User: I want to learn what makes an antibody suit this target, a RelE/ParE family toxin from a type II toxin-antitoxin system. Here are the sequences.
Target: MAIKTFRQSWLEEFWHTGKHKRAPAELEARLLRKMDMLNRAAALKDLQAPPSNRLHALRGDREGQWAISVSGSWRLCFRFQAGDIFDLELVQYH
Starting antibody, heavy variable domain then light: VH: EVQLQQSGPELVKPGASVKISCKASGYTSDDDYDNWMKQSPEKSLEWIGEIDLLDQKTTDNQKFKAKATLTVDKSSSTAYMQLKSLTSEDSAVYYCARDSTLYWGQGTSVTVSS VL: DIVLTQSPASLAVSLGQRATISCRASESSEDSEFASRQWYQQKPGQPPKVLIYAVDYLYSGVPARFSGSGSGTDFSLNIHPVEEDDIAMYFCQQYFMGLTTFGGGTKLEIK

Predicted structure:
């Protein structure tokens, strides 16, 4: 499994460089670890471990997308197609 | 080996407040949430809420929003739950749990008596 | 409001037989396949201990006679063969859309 596309260009830059001013500063290390997890997983089901990922399908305007938790209010949202990750996006939920 | 150590039993009067602590040892990940549960003798487990150990953001069960306040001390890896305006309905064992409720503390008994 | 209905509330099983505990979530079945779902065992005076996470993953150190399964809004815990050490309370639990919910519990006894 690999991350193929990003919905946010700043997130793509962050993924390649490890830093970006738009990344929440206290979450940078955790965000990189979660993105690395997405990039290395053998299958989508593997993202259910650890349980703190809280892998789930999204509904409504985001139907067809999946999310994993980065923090209490931040999620990585993505599409899963042909074994790869597409349209990766960092989203804040309130 | 991960261990969660909760503070000891509390015997308090109605109207008081109590603050329960939950300290982790042997656990080093900052990718975690501290969860709190209530278990009264005749009732099932109830989820109170959770707090992200890194950014301290909370998600609360609406039933407990006015009753419980969750905080964390990042430097000591210690989470706290404060229960206020205690009544006999609050008498229970309270648990903390981490790694999405895979690791549980030993429980803290709270008894509210007149 | 998500409700997790656990059944039966009490179960008596002979040693060596199969015990099955069921849990049903109140949300739509189409969304529920992606809820995170666990089973816990609790003995008197102890905190709950996880047996099964993510519906059917056996937690490290848990005997292979415990298993989980589920689809849609329904998931279950199986114990086969039942041993005397299995006398306990059992709880199902779900994380879904930011909320954690527990089932009402099942008391398992040996008859």
């Amino acid at each position: 499994m690999a991350i193929k596309t990003f919905r946010q260009s700043w997130l793509e830059e962050f993924w390649h460089t490890g830093k970006h001013k738009r990344a929440p500063a206290e979450l940078e290390a955790r965000l990189l670890r979660k993105m690395d997890m997405l990039n290395r997983a053998a299958a989508l089901k593997d993202l259910q471990a650890p349980p703190s990922n809280r892998l789930h399908a999204l509904r409504g305007d985001r139907e067809g997308q999946w999310a994993i938790s980065v923090s209490g209010s931040w999620r990585l949202c993505f599409r899963f197609q042909a074994g790869d990750i597409f349209d990766l996006e960092l989203v804040q939920y309130h | 080996e991960v261990q969660l150590q909760q503070s000891g039993p509390e015997l308090v009067k109605p109207g008081a407040s109590v603050k329960i602590s939950c300290k982790a040892s042997g656990y080093t990940s900052d990718d975690d949430y501290d969860n709190w549960m209530k278990q009264s003798p005749e009732k099932s487990l109830e989820w109170i809420g959770e707090i992200d150990l890194l950014d301290q953001k909370t998600t609360d069960n609406q039933k407990f929003k006015a009753k419980a306040t969750l905080t964390v001390d990042k430097s000591s890896s210690t989470a706290y739950m404060q229960l206020k305006s205690l009544t006999s309905e609050d008498s229970a064992v309270y648990y903390c749990a981490r790694d999405s409720t895979l690791y549980w503390g030993q429980g803290t008994s709270v008894t509210v008596s007149s | 409001d998500i409700v997790l209905t656990q059944s039966p509330a009490s179960l008596a099983v002979s040693l060596g037989q199969r015990a099955t505990i069921s849990c049903r979530a109140s949300e739509s079945s189409e969304d529920s396949e992606f809820a995170s779902r666990q089973w816990y065992q609790q003995k008197p005076g102890q905190p709950p201990k996880v047996l099964i996470y993510a519906v059917d993953y056996l937690y490290s150190g848990v005997p292979a006679r415990f298993s989980g399964s589920g689809s849609g809004t329904d998931f279950s815990l199986n114990i086969h063969p039942v041993e005397e050490d299995d006398i306990a309370m059992y709880f199902c639990q779900q994380y879904f859309m930011g909320l954690t919910t527990f089932g009402g519990g099942t008391k398992l006894e040996i008859k």
How does the starting design sit on the toxin?

Advisor: It has no dependable placement: the model finds no pose it trusts, so no starting contact can be described. Everything here, structures and outcomes alike, is an in silico prediction drawn from how a model rates the interface, not a measurement. The toxin's sequence is rich in arginine and lysine, and the antibody's loops carry many acids, so charge is worth watching. Residues are numbered straight along each chain, not by an antibody scheme.

User: The first candidate makes four edits in the heavy chain: Tyr33 to His and Asn35 to Lys in CDR-H1, Leu54 to Gln in CDR-H2, and Ser100 to Glu in CDR-H3. How does it fare?

Advisor: Predicted binding is weaker, so the starting design stays the best design so far. Neither version has a trusted pose, so contacts can't explain the result. The edits swap an aromatic ring for a smaller one, add a positive and a negative charge, and replace a greasy side chain with a polar one. Nothing separates their effects.

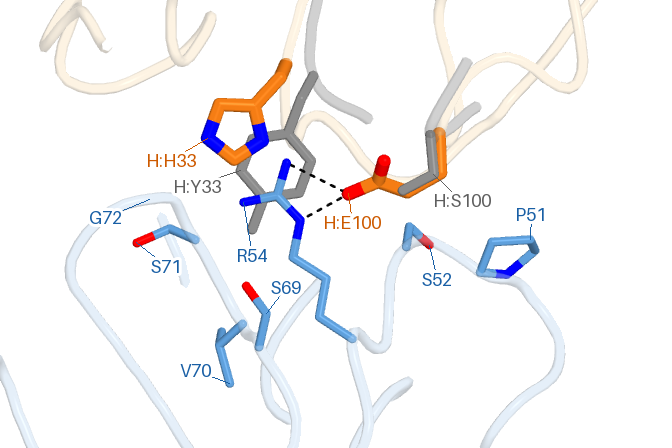
Heavy Tyr33 to His and Ser100 to Glu, old side chains gray and new ones orange, near the target's Pro51, Ser52, Ser69 and Ser71 in blue. Throughout, dashed lines are the polar contacts of just the one model drawn; the text counts only contacts that most of the models share.

User: Now Leu54 to Trp and Thr59 to Asn in heavy CDR-H2, with Asp56 to Trp in light CDR-L2 and Tyr95 to Val in light CDR-L3. What happens?

Advisor: This candidate comes out behind in the prediction, and the starting design is kept. Again there is no reliable pose on either side of the change. Two bulky tryptophans arrive, one of them replacing an acid, while light position 95 loses its ring. Bulk may be hard to accommodate, but that is only a guess.

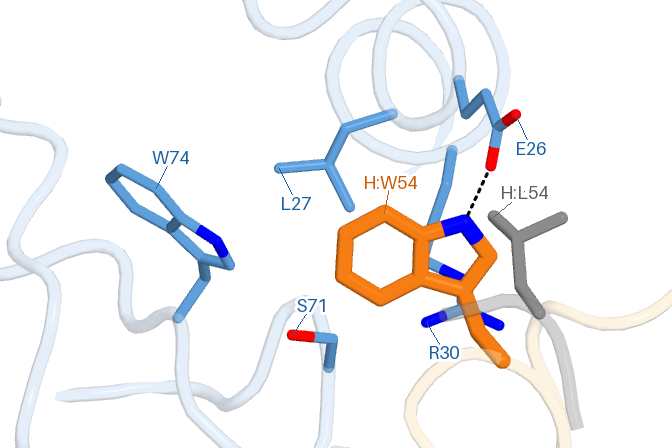
Heavy Leu54 to Trp, near the target's Glu26, Leu27, Arg30 and Trp74.

User: What if heavy CDR-H2 takes Glu50 to Arg and Asp55 to Arg, while light CDR-L2 takes Asp56 to Ser and Tyr57 to Asp?

Advisor: The set is predicted to be deleterious, so it is dropped. No contacts can be read with confidence. Still, two heavy-chain acids become arginines, and the light chain only moves its acid from 56 to 57. Facing such a basic toxin, the added positive charge may repel, though the four edits can't be judged separately.

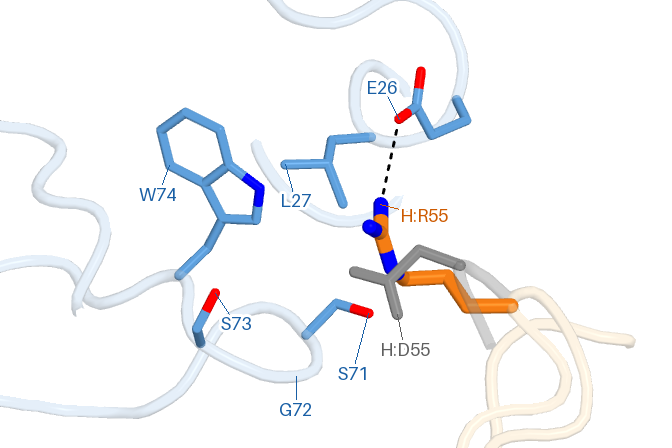
Heavy Asp55 to Arg, near the target's Ser71, Gly72, Ser73 and Trp74.

User: Here is a single edit in heavy CDR-H2: Asp52 to Gln. Does it matter?

Advisor: Yes, predicted binding is weaker with glutamine, and Asp52 stays. Because the edit is alone, the loss belongs to it. Glutamine is polar but uncharged, so losing the negative charge is a plausible reason, although no trusted pose shows what Asp52 was doing.

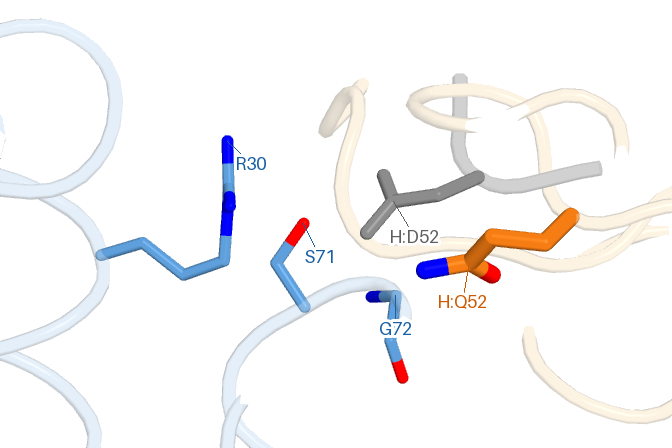
Heavy Asp52 to Gln, near the target's Arg30, Ser71 and Gly72.

User: Suppose the same heavy Asp52 becomes Ser, and the light chain changes Asp31 to Met in CDR-L1, Tyr53 to Phe in the framework beside CDR-L2, and Tyr95 to Phe in CDR-L3?

Advisor: That candidate also ranks behind the best design so far, which is unchanged. Two acids disappear and two tyrosines lose their hydroxyls. Fewer charged and polar groups may suit this toxin less well, but without a dependable pose the blame can't be assigned.

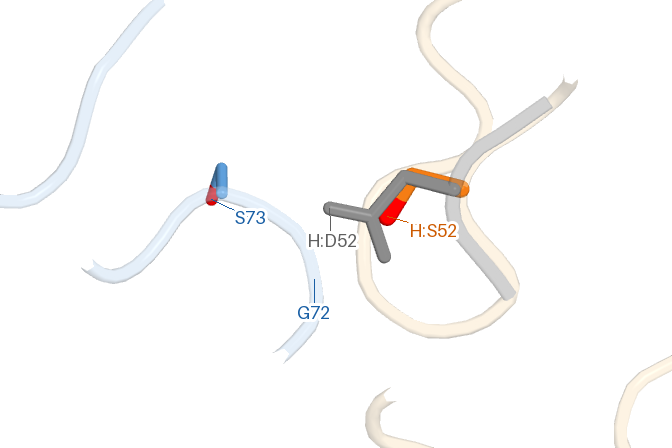
Heavy Asp52 to Ser, with the old binder laid onto the new pose, near the target's Gly72 and Ser73.

User: Next come heavy Asp31 to Gln in CDR-H1 and light Asp56 to Glu in CDR-L2. What is the effect?

Advisor: Predicted binding drops, and both aspartates remain. The heavy edit removes a charge; the light one keeps the charge on a longer side chain. There are still no reliable contacts to show which change matters, or why.

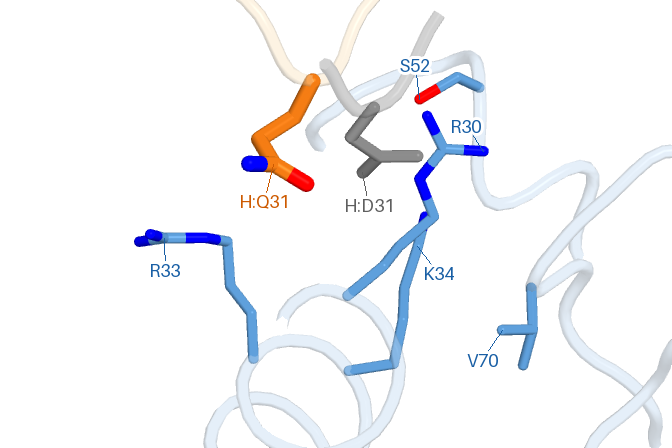
Heavy Asp31 to Gln, near the target's Arg30, Arg33, Lys34 and Ser52.

User: Try one edit in light CDR-L1: Phe34 to Val. Does the smaller side chain change anything?

Advisor: It is predicted to be beneficial, and Val34 is carried forward. The model now settles on a pose, where Val34 grazes the target's Leu55, His56, Ala57 and Arg59. Phe34 had no readable contacts to compare. Such light touches don't fully account for the gain, though as a lone edit it does own the improvement.

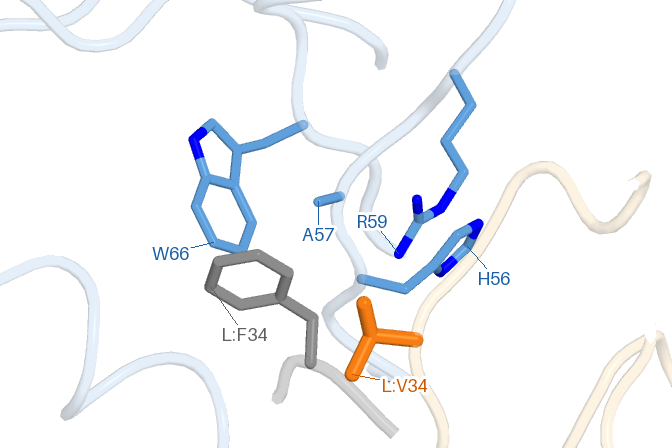
Light Phe34 to Val, near the target's His56, Ala57, Arg59 and Trp66.

User: From that design, heavy Ser100 in CDR-H3 goes to Asp, and light Val34 goes to Tyr. How does the pair do?

Advisor: Predicted binding is far weaker, so Ser100 and Val34 stay. In the best design so far, heavy Ser100 nestles against the target's Pro51 and Ser52, while light Val34 makes only slight contact. With both edits the trusted pose vanishes. A larger, charged side chain may sit poorly beside proline, but the tyrosine could share the blame.

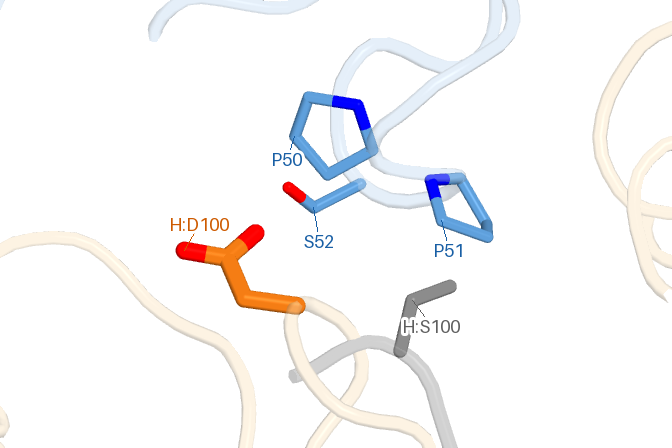
Heavy Ser100 to Asp, with the variant laid onto the earlier design's pose, near the target's Pro50, Pro51 and Ser52.

User: What about two heavy edits, Tyr33 to Arg in CDR-H1 and Lys57 to Tyr in CDR-H2?

Advisor: The pair comes out ahead in the prediction, and both are carried forward. Tyr33 already hydrogen-bonds to the target's Ser69 and the backbone of Ser71. Arg33 keeps those bonds and adds one to the backbone of Ser52, despite sitting near the like-charged Arg30, Lys34 and Arg54. Lys57 merely brushed Gly72 and Ser73; Tyr57 rests firmly on them. Nearby, heavy Asp31 gains a hydrogen bond to Ser52 but loses a salt bridge with the target's Arg33. The extra contact probably helps, with credit shared between the edits.

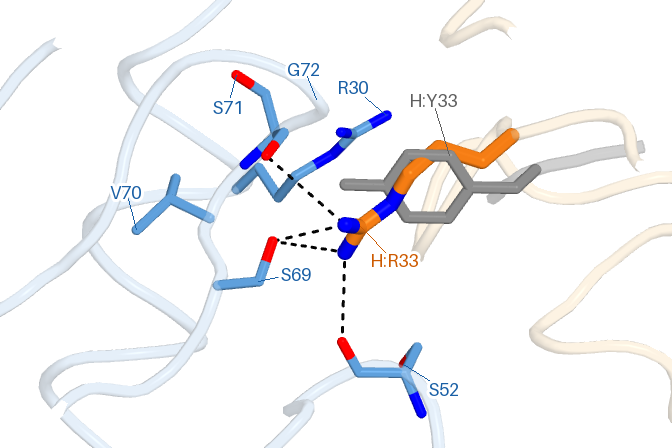
Heavy Tyr33 to Arg, near the target's Arg30, Ser52, Ser69 and Ser71.

User: Now four heavy edits: Asp31 to Leu in CDR-H1, Leu54 to Tyr and Asp55 to Glu in CDR-H2, and Ser100 to Gln in CDR-H3. Better or worse?

Advisor: Worse: predicted binding is weaker, and none is kept. Asp31 had a salt bridge with the target's Arg30 and a hydrogen bond to Ser52; Leu31 only skims Arg30. Leu54 covered Glu26, Leu27 and Arg30, whereas Tyr54 reaches Leu27 alone. Glu55 gains a hydrogen bond to Trp74 but gives up those to the side chains of Ser71 and Ser73. Gln100 keeps contact with Pro51 but not Ser52. Heavy Asp52 also loses a salt bridge with Arg30. The combined loss of contacts probably outweighs the gains.

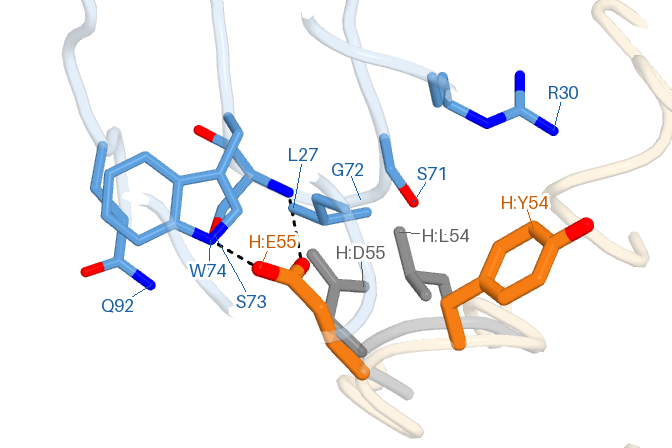
Heavy Leu54 to Tyr and Asp55 to Glu, near the target's Leu27, Arg30, Ser71, Ser73 and Trp74.

User: How about heavy Arg33 to Leu and Asn35 to Val in CDR-H1, Leu54 to Val in CDR-H2, and light Tyr53 to Phe in the framework?

Advisor: This set is predicted to be deleterious, leaving the best design so far in place. Leu33 loses every hydrogen bond Arg33 made and only grazes the target's Arg54 and Gly72. Val35 gives up a faint touch on Arg54. Val54 still covers Glu26, Leu27 and Arg30, while Phe53 keeps Pro51 but leaves Ala49. The likeliest reason is that leucine can't replace arginine's polar contacts, though the edits came together.

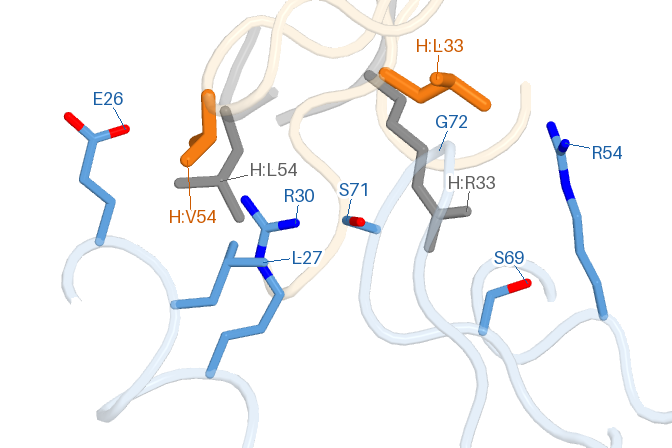
Heavy Arg33 to Leu and Leu54 to Val, near the target's Leu27, Arg30, Ser69 and Ser71.

User: Heavy Asp31 in CDR-H1 now changes alone, to Ser. What does that do?

Advisor: It is predicted to be neutral, and the best design so far keeps Asp31. That is instructive, because Ser31 loses the salt bridge with the target's Arg30 and the hydrogen bond to Ser52, leaving only a light touch on Ser52. Heavy Arg33 also no longer crowds the like-charged Arg30, which may offset the loss.

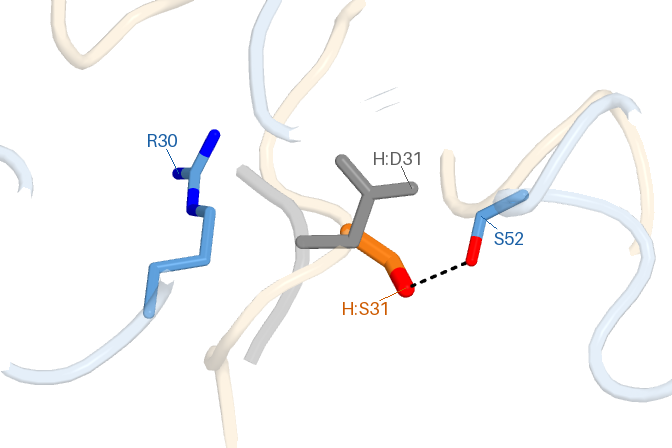
Heavy Asp31 to Ser, near the target's Arg30 and Ser52.

User: And if heavy CDR-H1 takes Asp31 to Lys and Asp32 to Ser, while the light chain takes Asp31 to Ala in CDR-L1 and Tyr53 to Asp in the framework?

Advisor: Predicted binding falls sharply, and all four edits are dropped. Before them, heavy Asp31 bridges to the target's Arg30 and heavy Asp32 skims it; light Asp31 skims Arg59, and light Tyr53 lies on Ala49 and Pro51. Afterwards no trusted pose remains. Lysine near Arg30 would be expected to repel, but its share of the damage is unknown.

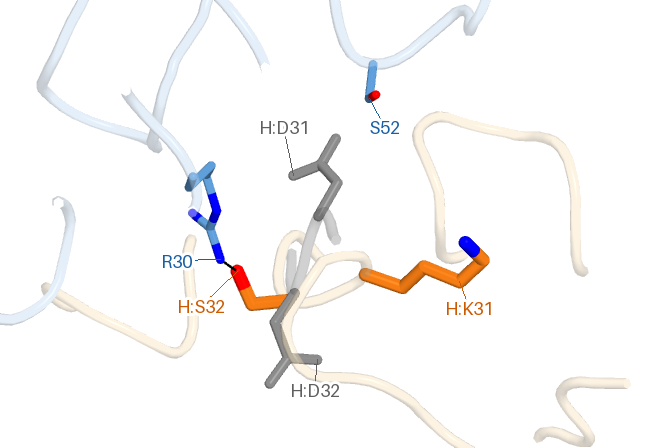
Heavy Asp31 to Lys and Asp32 to Ser, near the target's Arg30 and Ser52.

User: Four light-chain edits next: Asp31 to His, Val34 to Tyr and Ser36 to Leu in CDR-L1, plus Met97 to Glu in CDR-L3. Do they help?

Advisor: Together they do: predicted binding is stronger, and all four are carried forward. Asp31 barely met the target's Arg59, while His31 rests on Ala57 and Trp66. Val34 touched Ala57; Tyr34 spreads over Leu44, Gln48, Leu55 and Trp66, and its backbone hydrogen-bonds to Gln48. Leu36 covers Pro51 and Arg54, where Ser36 had little contact. Glu97 forms a salt bridge with Arg59, which Met97 could not. Heavy Asp31 loses its bonds to Arg30 and Ser52, yet the broader light-chain contact probably more than compensates.

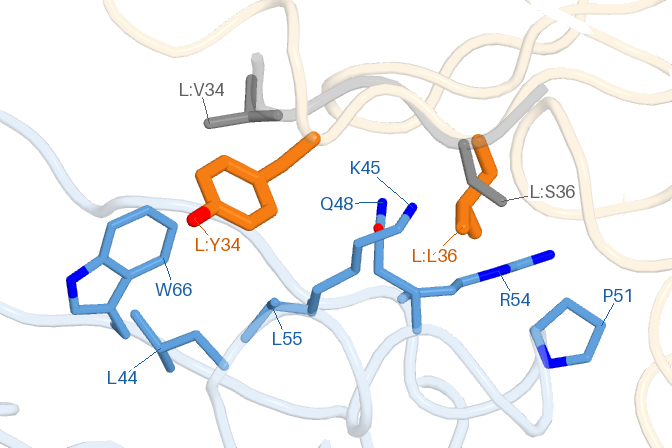
Light Val34 to Tyr and Ser36 to Leu, near the target's Leu44, Gln48, Pro51, Arg54 and Trp66.

User: Then Ser29 to Asp and the new Leu36 to Asp, both in light CDR-L1. Is giving up the leucine wise?

Advisor: The prediction favors it: this candidate outranks the best design so far, and both edits are carried forward. Leu36 lay against the target's Pro51 and Arg54; Asp36 instead forms a salt bridge with Arg54. Position 29 hardly matters by contact, shifting from a faint touch on Arg59 to one on Ala57. Opposite charges at Arg54 are the likelier source of the gain, though the edits weren't separated.

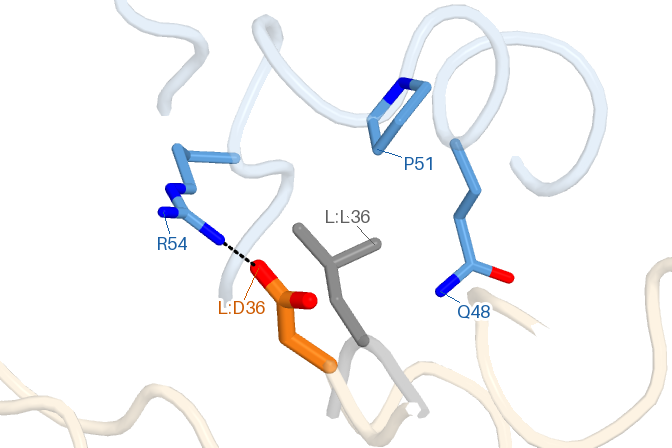
Light Leu36 to Asp, near the target's Gln48, Pro51 and Arg54.

User: What if heavy Asp55 in CDR-H2 becomes Ser, with light Tyr53 to Met in the framework, Asp56 to Glu in CDR-L2 and Tyr95 to Asp in CDR-L3?

Advisor: This one lands far behind in the prediction, and nothing is kept. Asp55 hydrogen-bonds to the target's Ser71 and Ser73, light Tyr53 covers Ala49 and Pro51, light Asp56 bridges to Lys45, and light Tyr95 lies on Arg54. With all four altered, no confident pose survives. Losing several anchors at once is a reasonable explanation, but no single edit can be blamed.

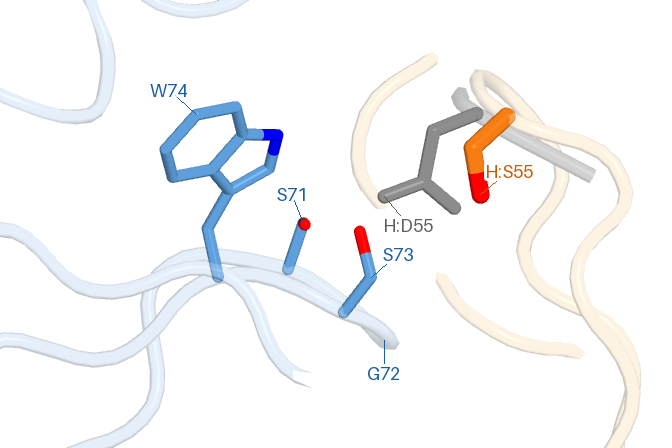
Heavy Asp55 to Ser, with the variant laid onto the earlier design's pose, near the target's Ser71, Gly72, Ser73 and Trp74.

User: So which design stands as the overall best?

Advisor: The one with heavy Arg33 and Tyr57, and light Asp29, His31, Tyr34, Asp36 and Glu97. Its predicted binding is far stronger than the starting design's, with a moderately confident interface. Whether it really binds is unknown.
Final antibody, heavy then light: VH: EVQLQQSGPELVKPGASVKISCKASGYTSDDDRDNWMKQSPEKSLEWIGEIDLLDQYTTDNQKFKAKATLTVDKSSSTAYMQLKSLTSEDSAVYYCARDSTLYWGQGTSVTVSS VL: DIVLTQSPASLAVSLGQRATISCRASESDEHSEYADRQWYQQKPGQPPKVLIYAVDYLYSGVPARFSGSGSGTDFSLNIHPVEEDDIAMYFCQQYFEGLTTFGGGTKLEIK

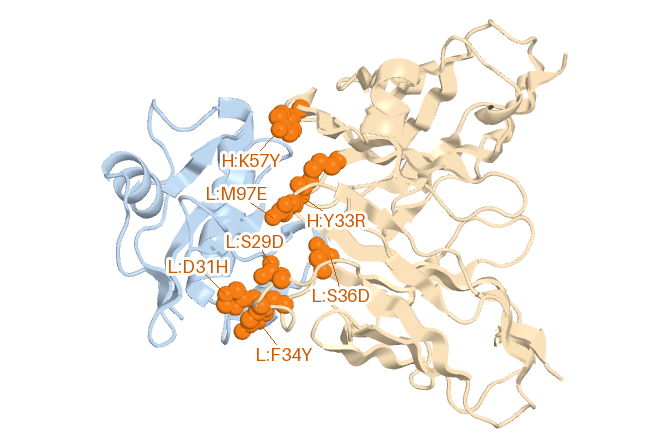
The whole final complex, target pale blue and binder pale orange, with side chains that differ from the start shown as orange spheres.

User: What, then, does this target want from a binder?

Advisor: The predictions favor acids placed opposite its basic residues. In the light chain, Asp36 meets the target's Arg54, Asp56 meets Lys45 and Glu97 meets Arg59. Even glutamate at light 56 appears only in weaker candidates, always with other edits.

The heavy chain grips the target's serine-rich loop with polar side chains. Arg33 bonds to Ser69 and the backbone of Ser52, Asp55 to Ser71 and Ser73, and Asp52 to the backbone of Gly72. Asp52 has the clearest support, since glutamine alone weakens the prediction. Heavy Asp31 is more forgiving: serine there is neutral.

Flat or greasy side chains suit the rest. Heavy Leu54 covers Glu26 and Leu27, heavy Tyr57 rests on Gly72 and Ser73, and light Tyr34 spreads over Leu44, Lys45, Gln48 and Trp66. Light Tyr53 and Tyr95 also look worth keeping, as every replacement tried sits in a losing group. Light 34 depends on context: valine helps alone, while tyrosine appears in both a losing and a winning set.

Small is favored at heavy Ser100, beside Pro51 and Ser52; aspartate, glutamate and glutamine there all belong to weaker candidates. Be wary, too, of adding positive charge near the target's arginines, though heavy Arg33 shows it can be tolerated when hydrogen bonds come with it. Most of these lessons come from grouped edits, so they are leads to test one at a time.